# Designing a minibinder for a CBS domain-containing protein

The target is a CBS domain-containing protein from an Armatimonadota bacterium.

Target sequence, possibly a single domain: MNLSEIMTKELVTCTADETLTQAAKKMGDANVGSCPVVEGEQLVGLLTDRDIATRAVAKGLDPSTTKVSQVMTRDVITGHPQMSIEDACELLSENQIRRLPVVEGKKLVGFVALADLAIDVDEEEMVAETLHKISMPSKW

Starting binder, 68 residues: MSLEERARRAAARARTSEEARQAIRRVIEEHLGPPVTRDGRLRLNDRQEEELALIMIRVRREWREARR

However plausible they look, the structures and binding effects described here are computed predictions, not measurements.

## Helix 3 and the loop before it

Is D46S, in the binder's helix 3, predicted to improve on the starting design? Yes, by a wide margin. The starting design has no reliable placement on the target, whereas this candidate docks with S46 hydrogen-bonded to target D49 and R99. Aspartate may have been repelled by target D49, which a small, neutral hydroxyl can approach comfortably. This candidate becomes the parent sequence, the base for further replacements until something improves on it.

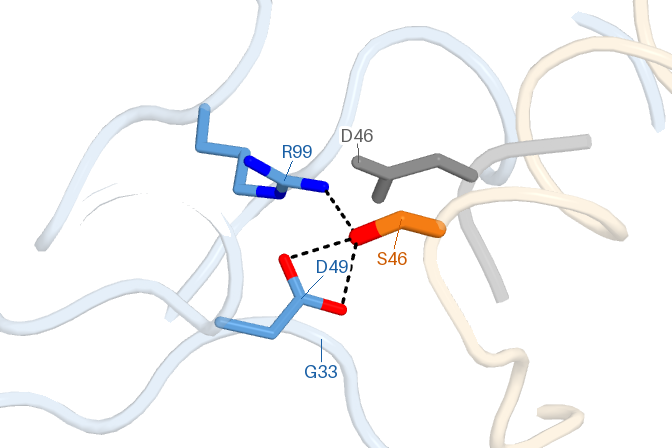
D46S, with the old side chain in gray, the new one in orange, and target G33, D49 and R99 in blue. The close-ups each come from a single predicted structure, whose polar contacts are dashed; a bond that most other predictions lack is treated as absent in the text.

Is E49M+R60M, both in helix 3, predicted to bind more strongly or more weakly than the parent sequence? Far more weakly. In the parent, binder E49 forms a salt bridge with target R99, and binder R60 pairs with target D122 and E124. Methionine removes both charges and the docking becomes uncertain, though this candidate alone cannot show which loss matters.

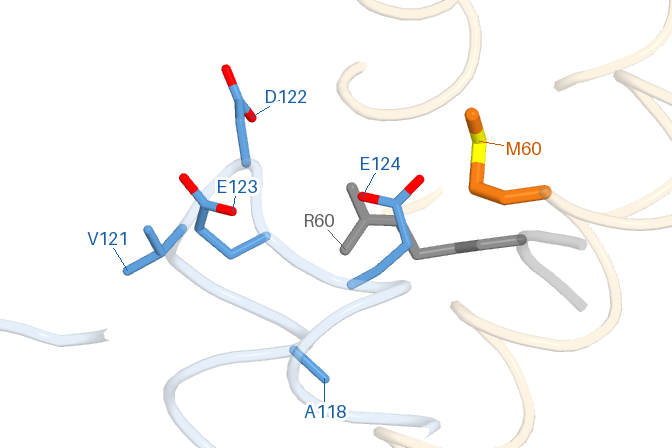
R60M beside target A118, D122 and E124.

Does N45K, in the binder's loop, raise predicted binding? It lowers it sharply. Binder N45 hydrogen-bonds to target N31, including backbone to backbone, but the lysine candidate finds no settled position. A long, positive side chain may fit this spot less well than a short amide.

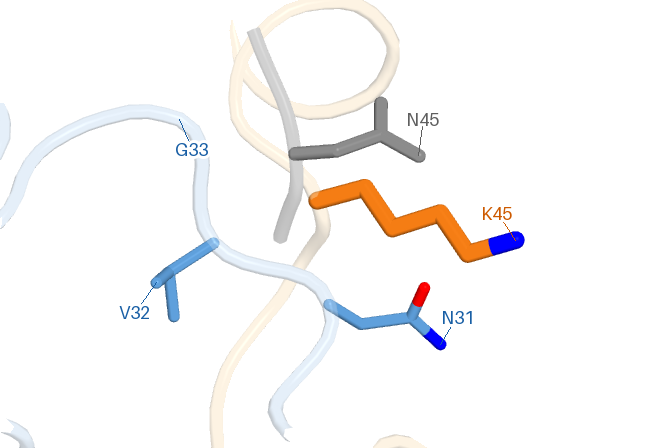
N45K beside target N31, V32 and G33.

Would E49L, in helix 3, make a stronger or a weaker candidate? Much weaker, the prediction suggests. Binder E49 rests against target A115 while pairing with target R99, and with leucine no convincing complex forms. Leucine could supply packing but no salt bridge, so the carboxylate seems to be what counts.

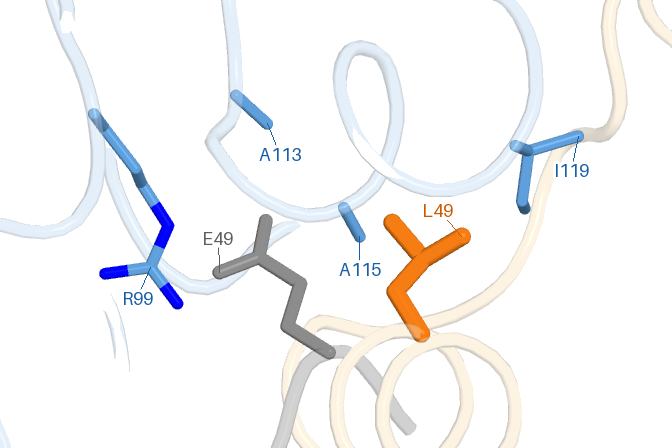
E49L beside target R99, A113 and A115.

If R41Y is made in the loop, does predicted binding suffer? Yes, badly. Binder R41 hydrogen-bonds to the backbone of target E5 and I6, lies against I6 and forms a salt bridge with target D120. Tyrosine leaves the binding mode unresolved, perhaps because a rigid, neutral ring cannot serve both backbone carbonyls and an acid.

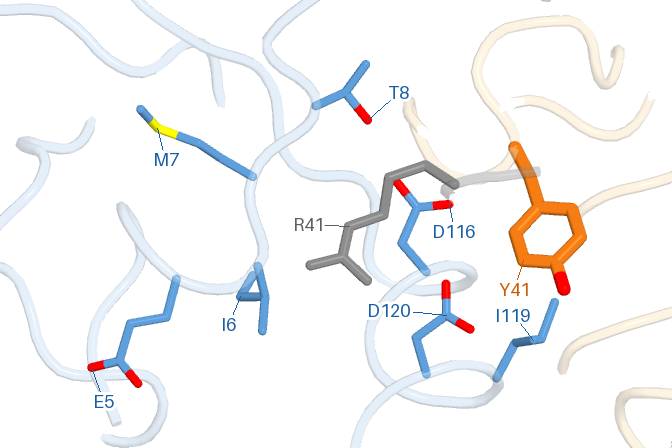
R41Y laid onto the parent's pose, near target E5, I6 and D120.

## The helices and the loop between them

Is S17P, in helix 2, expected to be an improvement? No, the two are roughly equal. Binder S17 hydrogen-bonds to target D122, which proline only grazes. That bond appears dispensable, but with no gain the parent sequence keeps its serine.

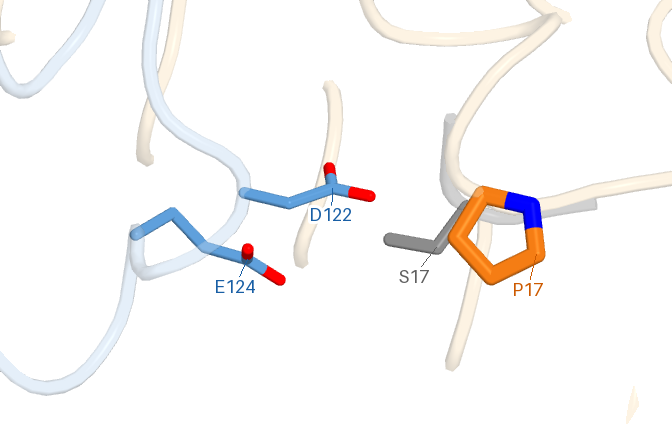
S17P beside target D122 and E124.

Which better describes N45K+E50D, spanning the loop and helix 3: a stronger predicted binder or a weaker one? A weaker one. Binder K45 touches target N31 without asparagine's hydrogen bonds. Binder D50 gains a salt bridge with target R98, where E50 had no lasting contact, while binder R38 loses its bridge to target E10. The new charge pair may explain why this candidate docks when N45K alone does not, yet it falls short of the parent.

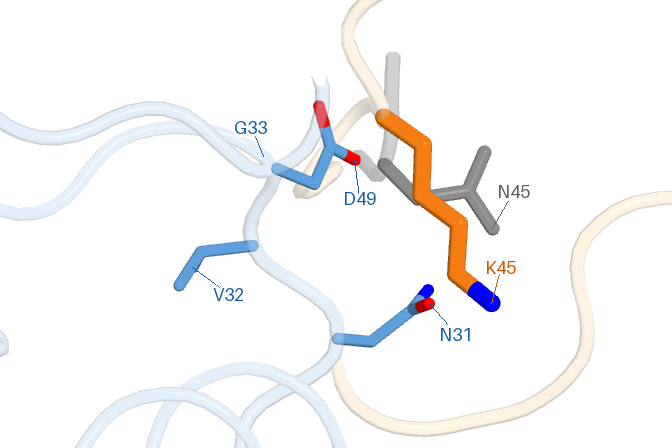
N45K beside target N31, V32 and D49.

Does R25H+A53V, in helices 2 and 3, raise computed binding? No, it lowers it greatly. In the parent, binder R25 pairs with target D120 and binder A53 sits against target A115. The candidate has no dependable fit. Histidine is shorter than arginine and mostly neutral, and valine adds bulk, but their effects cannot be separated here.

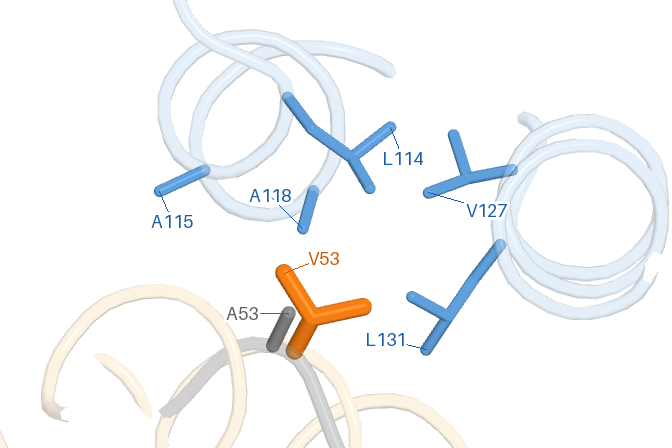
A53V beside target L114, A115 and A118.

Would E49M on its own make a stronger or a weaker candidate? Far weaker, by prediction. Methionine is more flexible than leucine, but it is equally unable to pair with target R99, and the docking is again uncertain. This helix 3 position seems to need its charge, whose loss could be enough to explain E49M+R60M.

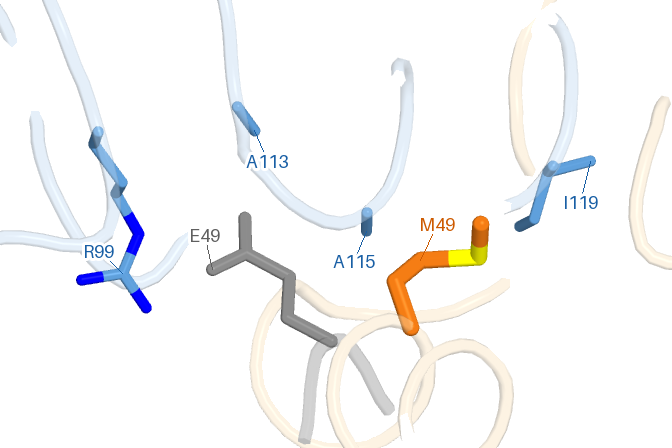
E49M beside target R99, A115 and I119.

## The loop along target K9, E10 and N31

If R43V+N45Q is made in the loop, does modelled binding suffer? Yes, severely. Binder R43 hydrogen-bonds to the backbone of target E10, leans on target V32 and, like binder N45, bonds to target N31. The candidate cannot be placed reliably. Valine lacks arginine's reach and glutamine pushes the amide outward, so either could upset this network.

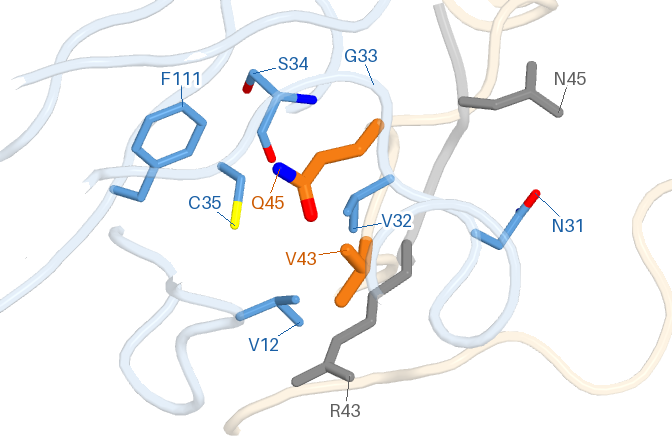
R43V+N45Q laid onto the parent's pose, near target V12, N31 and V32.

Is the loop replacement L44I predicted to improve on the parent sequence? No, it is a large step backward. Binder L44 meets target N31 through a hydrogen bond between backbones, which isoleucine could also make, yet no clear complex emerges. The contacts do not explain this, although branching next to the backbone might change the loop's shape.

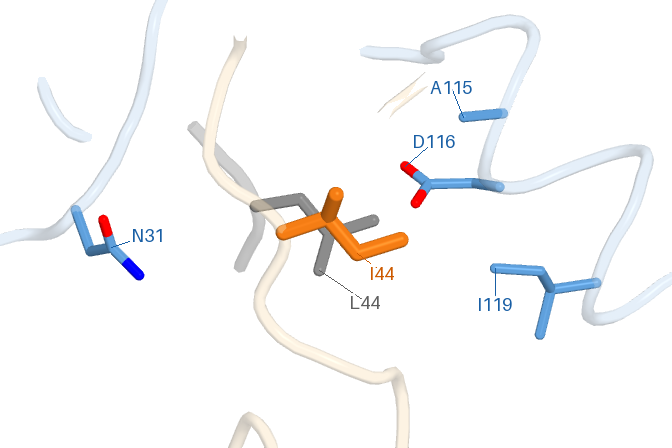
L44I beside target N31, A115 and I119.

Is D39N+R41Q, also in the loop, a stronger or a weaker predicted binder? A much weaker one. Binder D39 only brushes target K9, while binder R41 links target E5, I6 and D120. With both charges gone, the candidate has no settled placement. The arginine is the likelier loss given R41Y, but D39N may contribute.

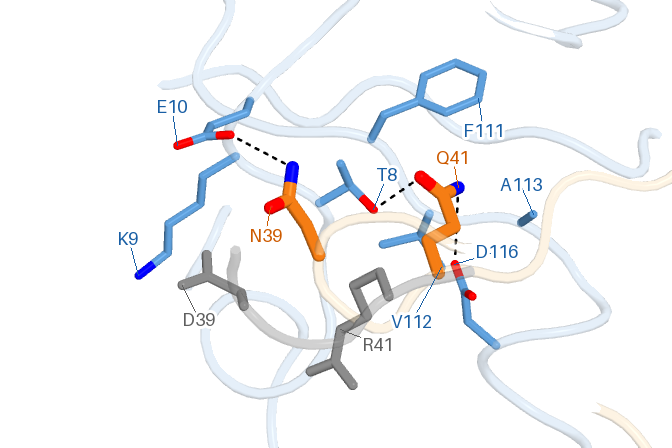
D39N+R41Q beside target T8, K9, E10 and D116.

## The target surface from L114 to E124

Does S17P+R60M, in helices 2 and 3, raise predicted binding? No, it stays about level. Binder P17 gives up serine's hydrogen bond to target D122. Binder M60 loses arginine's salt bridges but still lies against target E124, and binder R21 gains a bridge to that same glutamate, perhaps compensating. Position 60 apparently can do without a charge.

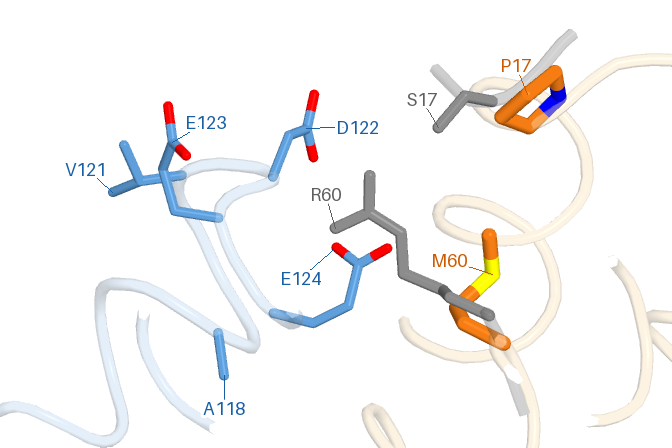
S17P+R60M beside target V121, D122 and E124.

Would R41K+R60M, in the loop and helix 3, make a stronger or a weaker candidate? Neither, as its computed binding is about the same. Binder K41 loses the bond to target E5 but keeps the hydrogen bond to target I6 and the salt bridge with target D120. Binder M60 again touches target E124. Set against tyrosine and glutamine, lysine suggests that positive charge is the main requirement at position 41. The parent sequence still carries only D46S.

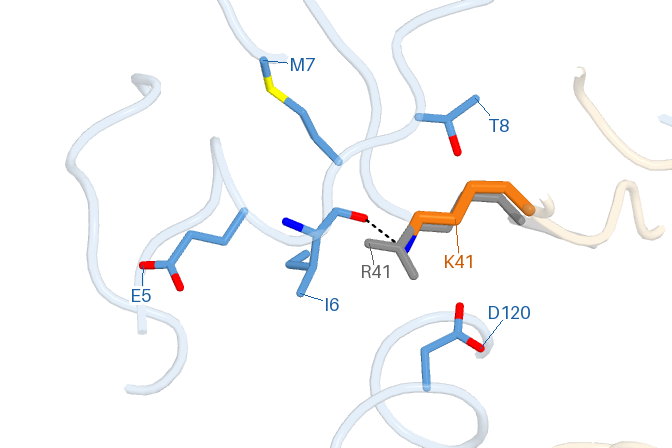
R41K beside target E5, I6 and D120.

If A53Y+R64N is made in helix 3, is binding expected to suffer? Yes, heavily. In the parent, binder A53 nestles against target A115 and binder R64 pairs with target E124, but the candidate finds no convincing arrangement. Tyrosine may be too large, the loss of arginine's charge may be costly, or both.

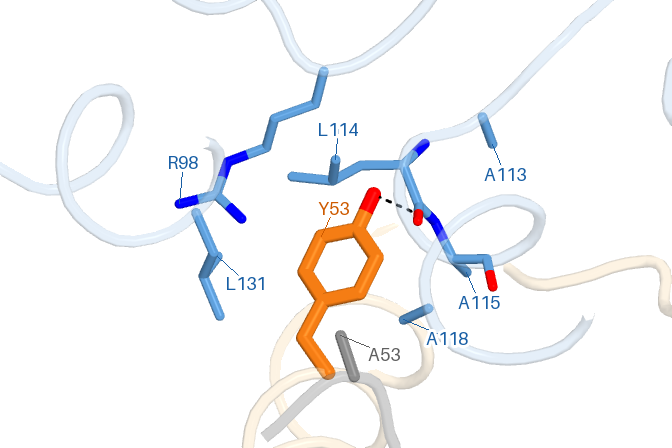
A53Y beside target L114, A115, A118 and L131.

Is E49M+M56I, both in helix 3, predicted to be an improvement? No, it is a major setback. Binder E49's pairing with target R99 is removed, binder M56 no longer offers its flexible chain to target A118 and I119, and the docking is unresolved. Since E49M does similar damage alone, this says little about M56I.

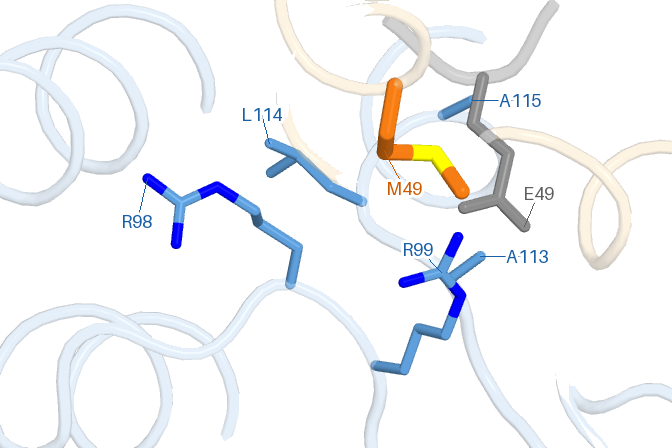
E49M beside target R98, R99 and A115.

Which better describes A53V+R60M, both in helix 3: a stronger predicted binder or a weaker one? A far stronger one. Where binder A53 touches only target A115, valine reaches target L114, A115 and A118. Binder M60 stays against target E124 without arginine's salt bridges, and binder R21 gains a bridge to target D122. Binder R25 trades its bridge with target D120 for packing against target I119, and binder L44 loses its backbone bond to target N31.

Fuller hydrophobic packing is a plausible reason for the gain, but neither replacement is tested alone. A53V fares poorly alongside R25H, so its partner evidently matters. Both A53V and R60M are carried forward.

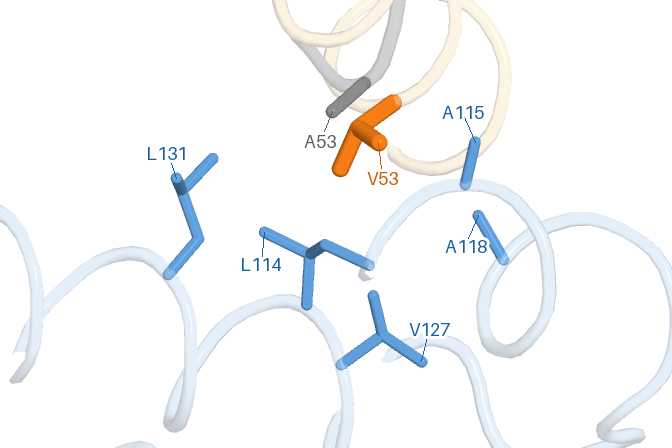
A53V beside target L114, A115, A118 and L131.

## What the target wants from a binder

The best design overall is D46S+A53V+R60M, predicted to bind far better than the start, with a well-defined interface.

Its sequence: MSLEERARRAAARARTSEEARQAIRRVIEEHLGPPVTRDGRLRLNSRQEEELVLIMIRVMREWREARR

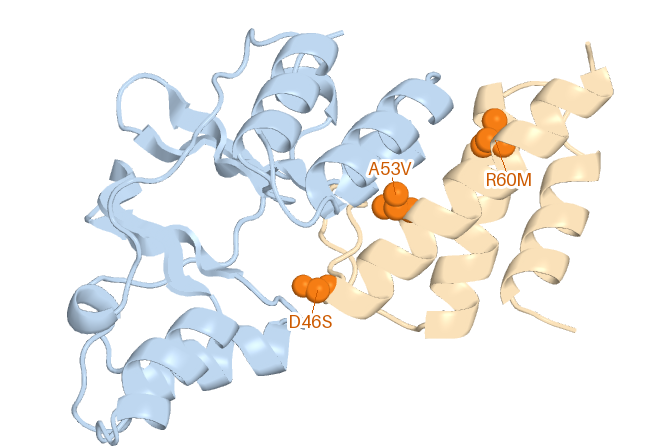
The final complex, with the target in pale blue, the binder in pale orange, and the side chains from D46S+A53V+R60M as orange spheres.

On helix 3, the predictions favor a small, neutral hydrogen-bonding residue at binder position 46 and a glutamate at 49 to meet target R99. They also favor moderately sized hydrophobic side chains, with binder L52, V53 and M56 covering target L114, A115, A118 and I119. Valine at 53 does well when paired with methionine at 60.

In the loop, they favor a long, positive side chain at binder position 41 for target I6 and D120, with binder R43, L44 and N45 left as they are. Binder R21, R61 and R64 supply positive charge for the acidic stretch of target D122, E124 and E125.

The predictions argue against aspartate at binder position 46, hydrophobic residues at 49, neutral ones at 41, lysine at 45 and even the mild-looking L44I. They also disfavor R25H and A53Y+R64N, though only in the combinations tried.